Mutating a nanobody against a Pleurocapsales WGR domain

The target, a WGR domain from Pleurocapsales: MTTYNLHLWKSASWKKETRYYNCQLQQNLFGDWIIVRSWGAQSSKRGRTMEQVCDSYTSACSAFQGVAKRRIAREYQLVTKQEY

The starting binder, a nanobody (VHH): QVQLQESGGGLVQAGGSLRLSCAASGSTDSIDAMGWYRQAPGKEREQVAGINRDGKTAYADSVKGRFTISRDNDTVYLQMNSLKPEDTAVYYCAAIVKISASGGLREYYWGQGTQVTVSS

The predicted pose of the binder on its target:
Amino acid sequence: MTTYNLHLWKSASWKKETRYYNCQLQQNLFGDWIIVRSWGAQSSKRGRTMEQVCDSYTSACSAFQGVAKRRIAREYQLVTKQEY
Amino acid sequence: QVQLQESGGGLVQAGGSLRLSCAASGSTDSIDAMGWYRQAPGKEREQVAGINRDGKTAYADSVKGRFTISRDNDTVYLQMNSLKPEDTAVYYCAAIVKISASGGLREYYWGQGTQVTVSS
């Protein structure tokens, strides 16, 4: 049985012009910490989704922060941010 | 490149059963895992079941004991028993493809979705 620590999960969404970018820090059904990133054109139903399995929660947090820093550096505008 | 074709959705009474199928084609040798996700109106897409290349399965707590995922070559199935109105959603098949040889980086490929509606 997988124990979810929902209070540790994070998500953020950004937009720039016609594009969107989402990032979620969560646990998969096997309990692994993962970073799931999705991006594409806001007008399109075709986007890309990728996951990175992380060795630990700390590693996942570092990866999440790196995504956020890169979005800010690329002038994306934060739309939503949730840290439980 | 992986393409997914789902089938088997429909309308069923509460307590009934449905069997979903998802056939993968294209570069299927690169598939590391397959799974089923669902999305109800106004809610986020959630994973309900997954199956790895080695045959290990996992389920969301909300469907354990009622749903069974299985795989035959490049086709994955979801047997859904004891269906409840809460199971109403569009169900999506996913194939997860390993991108890097050493990293944990994997890309998701999605099917078009199949509607499951459970009436009370």

The site has two parts. The binder's CDR3 runs alongside a target strand, forming backbone hydrogen bonds with Thr49, Glu51 and Val53, while CDR2 and the nearby framework cover a target loop bearing the hydrophobic Leu29 and Phe30. Numbering is sequential along each chain and follows no antibody scheme. All structures and binding effects here are computed predictions, not measurements.

1. Binder Ala58 in CDR2 rests on target Leu29 and Phe30, and Gly104 in CDR3 shares a backbone hydrogen bond with target Val53. After Ala58Glu and Gly104Ala, how well does this binder bind? Prediction: probably less well than before. Those contacts survive, and binder Leu105 gains one with target Gln52. Placing a carboxylate against the hydrophobic loop may be costly, though neither mutation is tested alone.

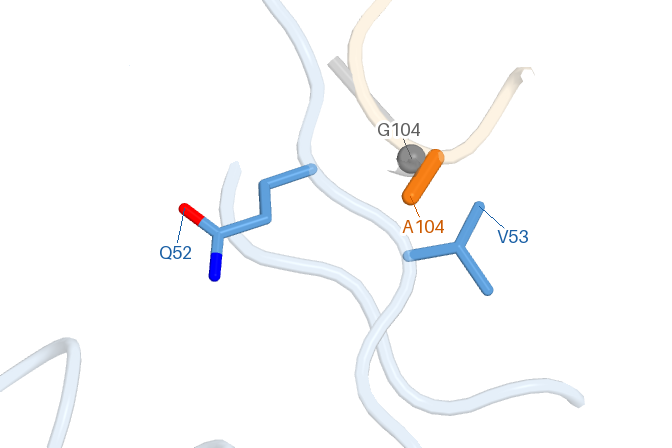
Gly104Ala is shown near target Gln52 and Val53, with the old side chain gray, the new one orange and target residues blue. Each close-up shows one of several predicted models, with close polar atoms joined by dashes; the description keeps to bonds found in a majority of the models.

2. In CDR3, Gly103 has no lasting target contact, Gly104 pairs with target Val53, and Tyr108 lies against target Thr49 and Glu51, hydrogen-bonding to both. Would swapping the running best for the Gly103Leu, Gly104Ile, Tyr108Leu variant improve binding? Prediction: no, a setback. Ile104 touches Val53 but loses the backbone bond, Leu108 cannot hydrogen-bond to Glu51, and binder Arg106 fits less closely against that glutamate. Frayed strand pairing is one possible cause.

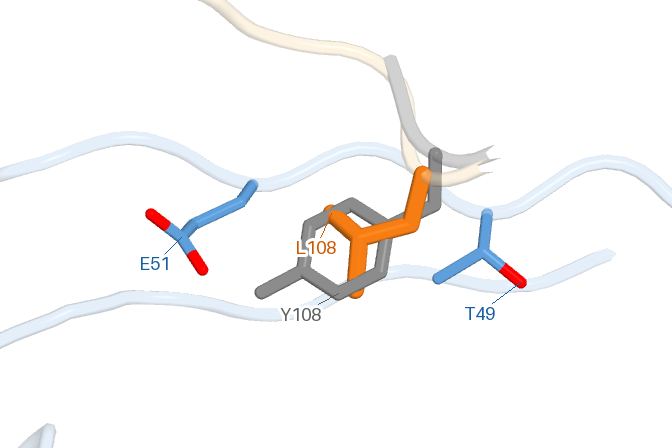
Tyr108Leu is shown beside target Thr49 and Glu51.

3. Binder Ile96 in CDR3 makes no consistent contact, while Gly104 offers only its backbone bond to target Val53. Does the Ile96Leu, Gly104Arg variant retain, exceed or fall short of the binding of the running best? Prediction: it exceeds it and becomes the running best. Leu96 grazes target Glu51, and Arg104 keeps the backbone bond while adding a salt bridge to target Asp55. Binder Leu105 shifts from target Met50 to Gln52, and binder Arg106 loses its close fit against Glu51. The new charge pair may help, but the gain could also come from Leu96 or the shifted contacts.

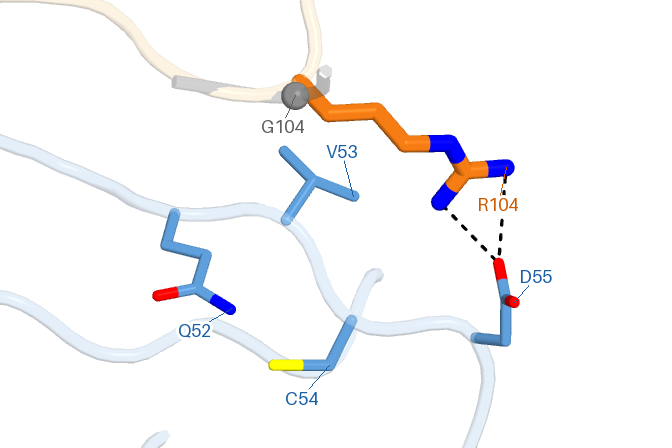
Gly104Arg is shown with target Gln52, Val53, Cys54 and Asp55.

4. Neither Ala33 in CDR1 nor Arg53 in CDR2 reliably reaches the target. What happens to affinity when Ala33Ile and Arg53Ser are introduced? Prediction: affinity rises, and both mutations carry forward. Ile33 meets target Phe30, Ser53 makes no lasting contact, and binder Gln47 gains a hydrogen bond to the backbone of target Leu29. Fuller coverage of the hydrophobic loop plausibly helps, although removing the arginine could matter too.

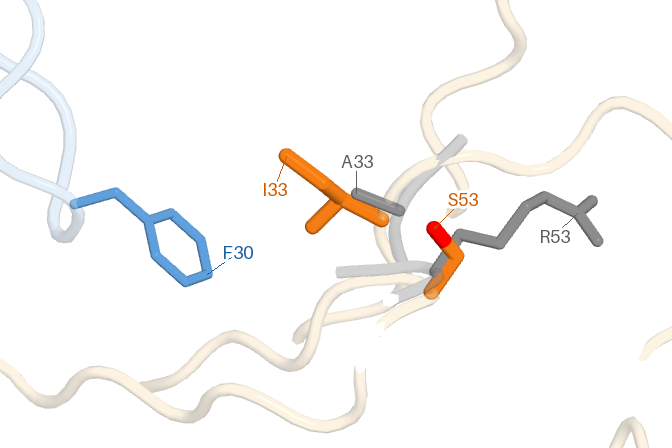
Ala33Ile and Arg53Ser are shown with target Phe30.

5. Binder Gly50 in CDR2 skims target Leu29 and Phe30, while Glu107 in CDR3 forms a salt bridge with target Arg48 and leans on target Met50. After Gly50Arg and Glu107Gly, how well does this binder bind? Prediction: probably far less well than before. The variant cannot be placed reliably on the target, so its contacts are unknown. Arginine may crowd the hydrophobic loop, while glycine removes the partner of Arg48 and could loosen CDR3.

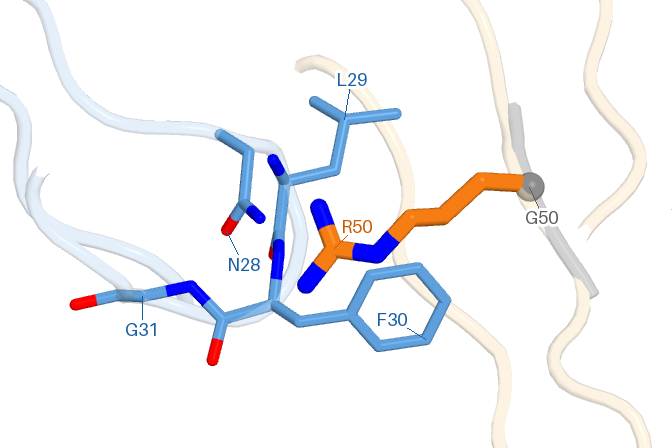
Gly50Arg, overlaid on the earlier design's pose, is shown with target Asn28, Leu29, Phe30 and Gly31.

6. Binder Ala58 sits against target Leu29 and Phe30. Binder Arg104 touches target Val53, bonds to its backbone and forms a salt bridge with target Asp55. Would the Ala58Gly, Arg104Tyr variant improve on the running best? Prediction: no, it is a lateral change and is not kept. Gly58 only brushes the loop, and Tyr104 retains just the backbone bond. This suggests that neither the alanine methyl group nor the Asp55 salt bridge is essential.

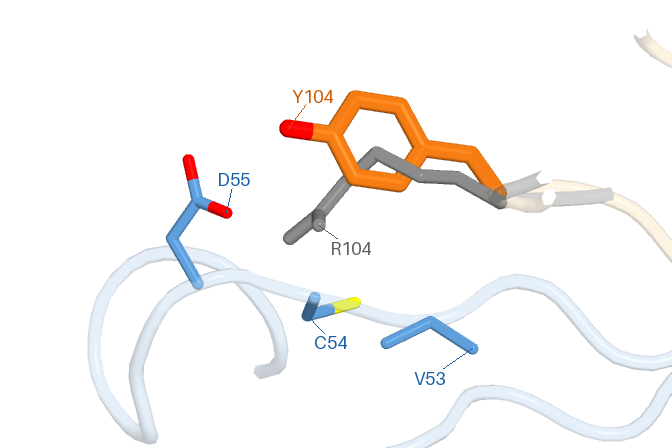
Arg104Tyr is shown near target Val53, Cys54 and Asp55.

7. Binder Ile33 contacts target Phe30, and Tyr59 in CDR2 just reaches target Leu29. Does the Ile33Arg, Tyr59Glu variant retain, exceed or fall short of the running best's binding? Prediction: it retains it, and the running best stands. Arg33 still meets Phe30 and adds a salt bridge to target Asp32, while Glu59 stays marginal. Binder Gln47 loses its hydrogen bond to Leu29, which may offset any benefit from the charge pair.

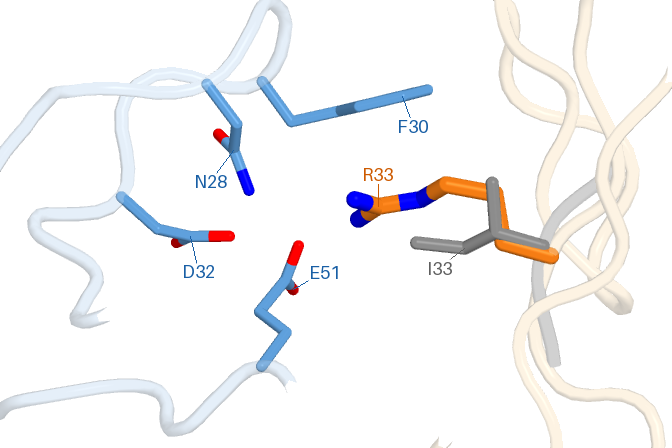
Ile33Arg is shown with target Asn28, Phe30, Asp32 and Glu51.

8. Binder Gly50 lightly contacts target Leu29 and Phe30, and binder Tyr59 grazes Leu29. What happens to affinity with Gly50Pro and Tyr59Val? Prediction: affinity falls. Pro50 sits more closely against both loop residues, and Val59 remains peripheral, so the contacts do not explain the loss. Proline may strain the binder's backbone where glycine fits easily.

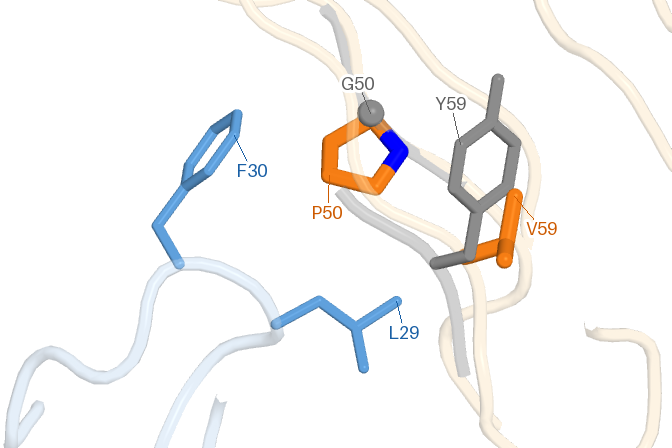
Gly50Pro and Tyr59Val are shown beside target Leu29 and Phe30.

9. In CDR3, Ile99 rests on target Met50 and Leu105 on target Gln52. After Ile99Leu and Leu105Arg, how well does this binder bind? Prediction: probably about as well as before, so neither mutation is kept. Both new residues hold the same partners, and binder Arg106 settles against target Glu51. Leucine preserves the hydrophobic character at 99, and arginine's long carbon stem may stand in for leucine at 105.

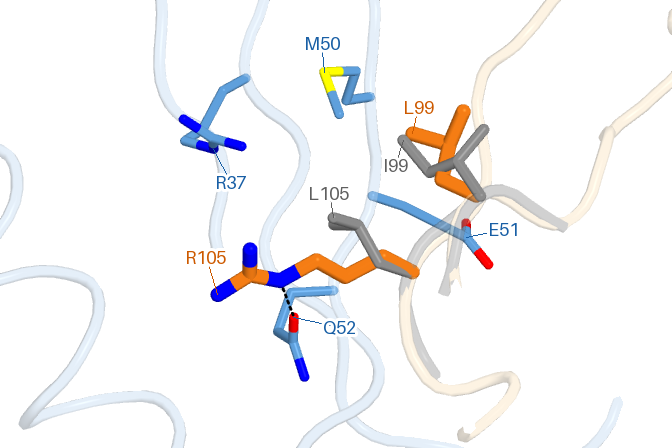
Leu105Arg and Ile99Leu are shown with target Arg37, Met50, Glu51 and Gln52.

10. Binder Asn52 in CDR2 touches target Phe30. Binder Arg106 holds target Glu51 by a backbone bond and a salt bridge, while Tyr108 covers target Thr49, Met50 and Glu51, hydrogen-bonding to the first and last. Would swapping in the Asn52Thr, Arg106Tyr, Tyr108Ile variant improve binding? Prediction: yes, an improvement, and the new running best. Thr52 keeps the Phe30 contact, Tyr106 leans on target Val53, and Ile108 lies against Thr49 and Glu51. Both backbone bonds persist, though the side-chain bonds to Glu51 go. Framework Glu44 and Trp110 gain hydrogen bonds to target Gln24 and Thr49, respectively, while binder Ile33 eases off Phe30 and Glu107 off Met50. A better hydrophobic fit along the strand may let the framework engage, but no single mutation can be credited.

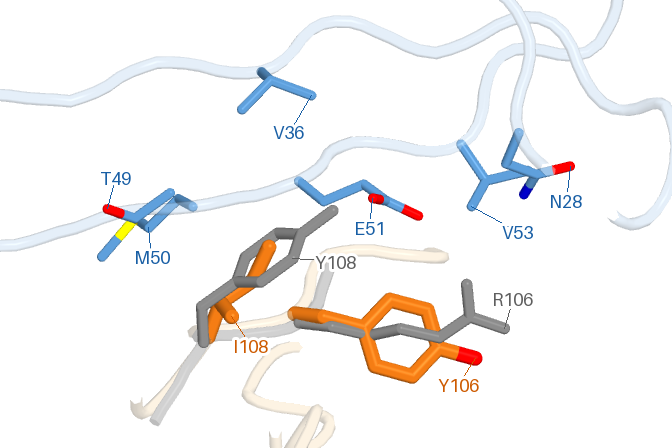
Tyr108Ile and Arg106Tyr are shown with target residues including Thr49, Met50, Glu51 and Val53.

11. Binder Ile33 now only brushes target Phe30, Leu105 meets target Gln52, and Ile108 spans target Thr49 and Glu51. Does the Ile33Ala, Leu105Ile, Ile108Thr variant retain, exceed or fall short of the running best's binding? Prediction: it falls short. Ala33 loses touch with the target, and Ile105 keeps Gln52. Thr108 stays paired with Thr49 but no longer covers Glu51, and binder Gln47 loses a hydrogen bond to the backbone of target Gln27. Reduced hydrophobic surface at 108, and perhaps 33, may be responsible.

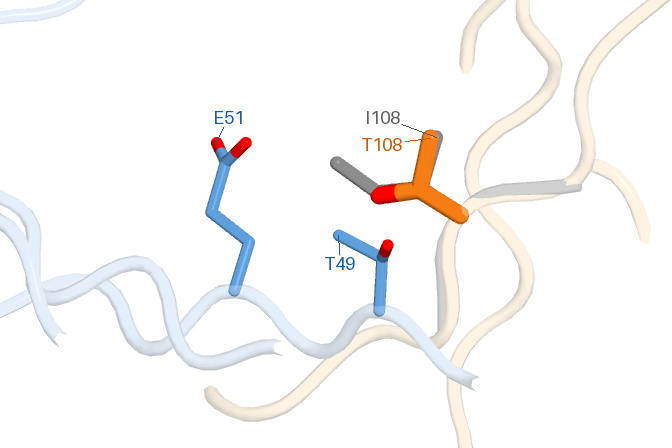
Ile108Thr is shown beside target Thr49 and Glu51.

12. Binder Gly50 lies at the edge of target Leu29 and Phe30, and Arg104 now holds only its backbone bond to target Val53. What happens to affinity when Gly50Ser and Arg104Lys are introduced? Prediction: affinity holds steady, and the running best is unchanged. Ser50 meets Phe30, while Lys104 keeps the bond and also rests against Val53. Serine seems small enough to fit, and lysine preserves a long, positive side chain.

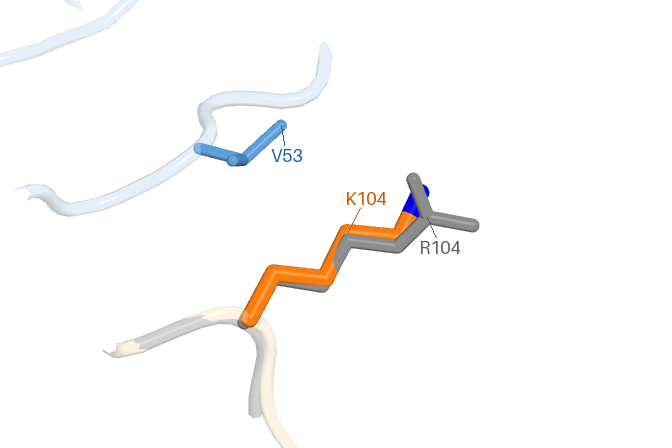
Arg104Lys is shown beside target Val53.

13. Binder Tyr59 scarcely reaches target Leu29, and Leu105 lies against target Gln52. After Tyr59Glu and Leu105Phe, how well does this binder bind? Prediction: probably about as well as before, and the variant is set aside. Glu59 stays on the fringe, while Phe105 touches target Met50 as well as Gln52. The added contact brings no evident gain, suggesting that both positions are tolerant.

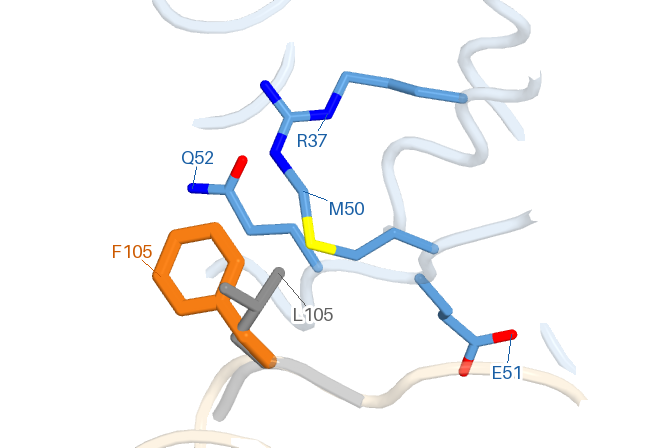
Leu105Phe is shown with target Arg37, Met50, Glu51 and Gln52.

14. Binder Gly50 skims target Leu29 and Phe30, Ile99 contacts target Met50, and Tyr106 pairs with the backbone of target Glu51 while covering Val53. Would the Gly50Lys, Ile99Val, Tyr106Gly variant improve on the running best? Prediction: no, a large setback. No dependable bound structure emerges. Lysine may force bulk and charge against the hydrophobic loop, and glycine at 106 may slacken the paired strand, but these effects cannot be separated from the shortening at 99.

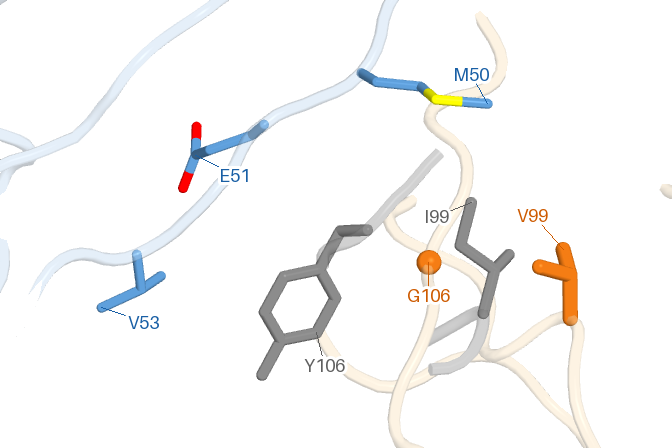
Tyr106Gly and Ile99Val, overlaid on the earlier design's pose, are shown with target Met50, Glu51 and Val53.

15. Binder Ile33 grazes target Phe30, and Ile108 bonds to the backbone of target Thr49 while covering it and Glu51. Does the Ile33Trp, Ile108Asn variant retain, exceed or fall short of the running best's binding? Prediction: it falls far short. Trp33 makes only faint contact with Phe30 despite its size, and Asn108 keeps Thr49 but loses Glu51, which binder Leu96 now meets. The framework hydrogen bonds from Glu44 and Trp110 disappear. As with threonine, a small polar residue seems a poor fit at 108, though the bulky tryptophan may share the blame.

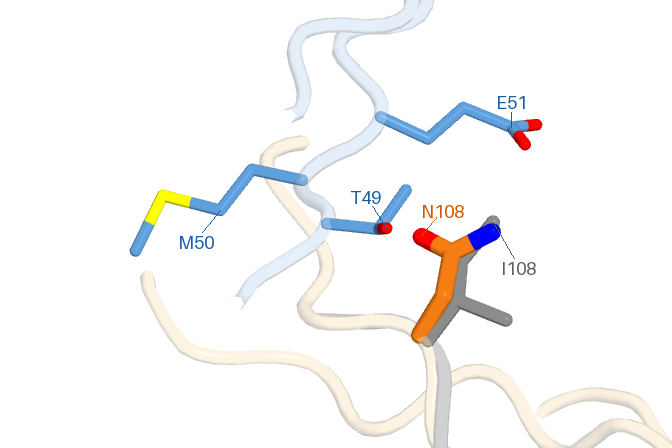
Ile108Asn is shown with target Thr49, Met50 and Glu51.

16. Binder Arg104, Tyr106 and Ile108 pair with the backbones of target Val53, Glu51 and Thr49, respectively, and the latter two binder side chains lie across that strand. What happens to affinity with Arg104Leu, Tyr106Val and Ile108Leu? Prediction: affinity falls sharply. The modelled complex is too uncertain to assign contacts. All the replacements are hydrophobic, so side-chain shape probably matters here as well as greasiness.

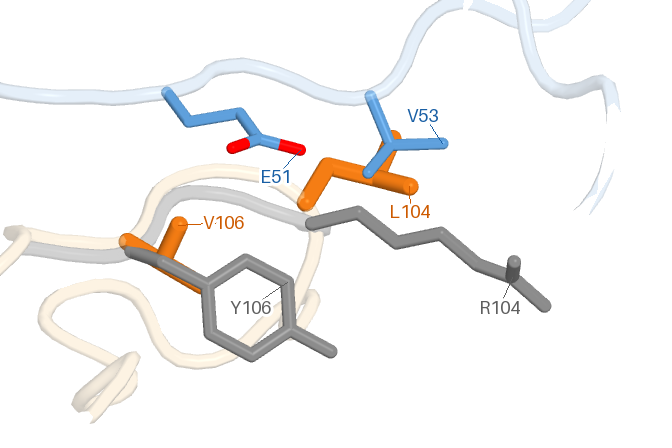
Arg104Leu and Tyr106Val are shown with target Glu51 and Val53.

17. Binder Gly50 lightly touches target Leu29 and Phe30, while Tyr106 bonds to the backbone of target Glu51 and leans on Val53. After Gly50Asp and Tyr106Phe, how well does this binder bind? Prediction: probably far less well than before. The variant has no reliable placement on the target. Phenylalanine removes only a hydroxyl, so the charge beside the hydrophobic loop is the likelier cause, in keeping with the arginine and lysine variants at binder position 50.

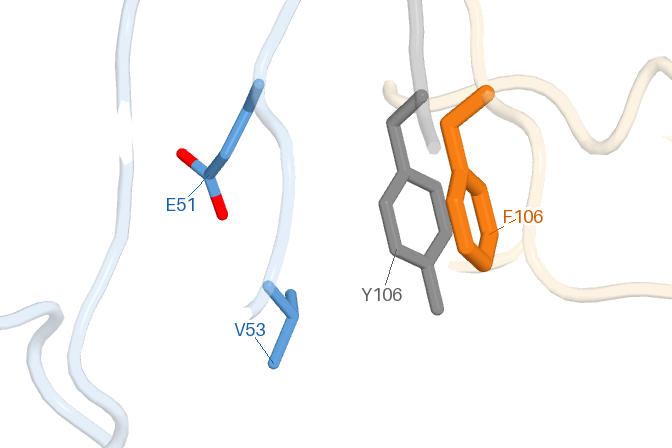
Tyr106Phe, overlaid on the earlier design's pose, is shown with target Glu51 and Val53.

The overall best is variant 10, which carries Ala33Ile, Asn52Thr, Arg53Ser, Ile96Leu, Gly104Arg, Arg106Tyr and Tyr108Ile. It is predicted to bind far better than the starting nanobody, and its interface is modelled with confidence.

Its sequence: QVQLQESGGGLVQAGGSLRLSCAASGSTDSIDIMGWYRQAPGKEREQVAGITSDGKTAYADSVKGRFTISRDNDTVYLQMNSLKPEDTAVYYCAALVKISASGRLYEIYWGQGTQVTVSS

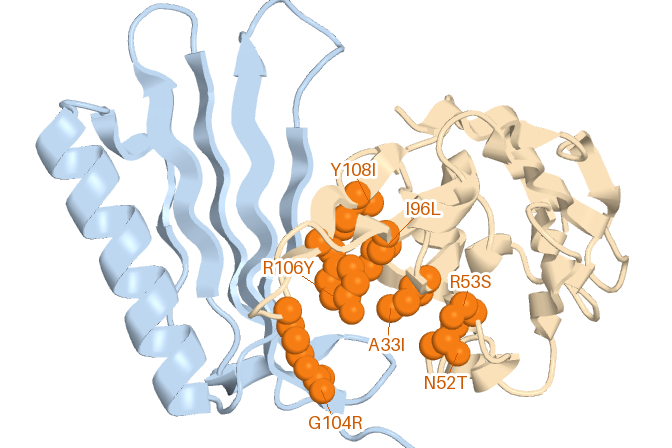
The final complex is shown with the target pale blue, the binder pale orange and side chains that differ from the start as orange spheres.

What does this target want from a binder? The predictions favor a CDR3 whose positions 104, 106 and 108 pair backbone to backbone with target Val53, Glu51 and Thr49. The preferred combination has tyrosine at 106 and isoleucine at 108, laying hydrophobic surface over that strand, while 104 accepts arginine, lysine or tyrosine. Alongside, binder Ile99 covers target Met50, Glu107 forms a salt bridge with target Arg48, and framework Glu44 and Trp110 hydrogen-bond to target Gln24 and Thr49.

Around target Leu29 and Phe30, the predictions favor small, uncharged binder residues: glycine or serine at 50, threonine at 52, and alanine or glycine at 58, with Gln47 bonding to the target backbone. Binder positions 59 and 105 appear permissive, and 33 accepts isoleucine or arginine.

They disfavor charge or proline at binder position 50, glutamate at 58, glycine at 106 or 107, and small polar residues at 108. Variants with alanine, isoleucine or leucine at 104, or leucine at 108, also lose predicted affinity, and an extra salt bridge is no guarantee of a gain. Because every variant combines mutations, each single-position preference remains an inference.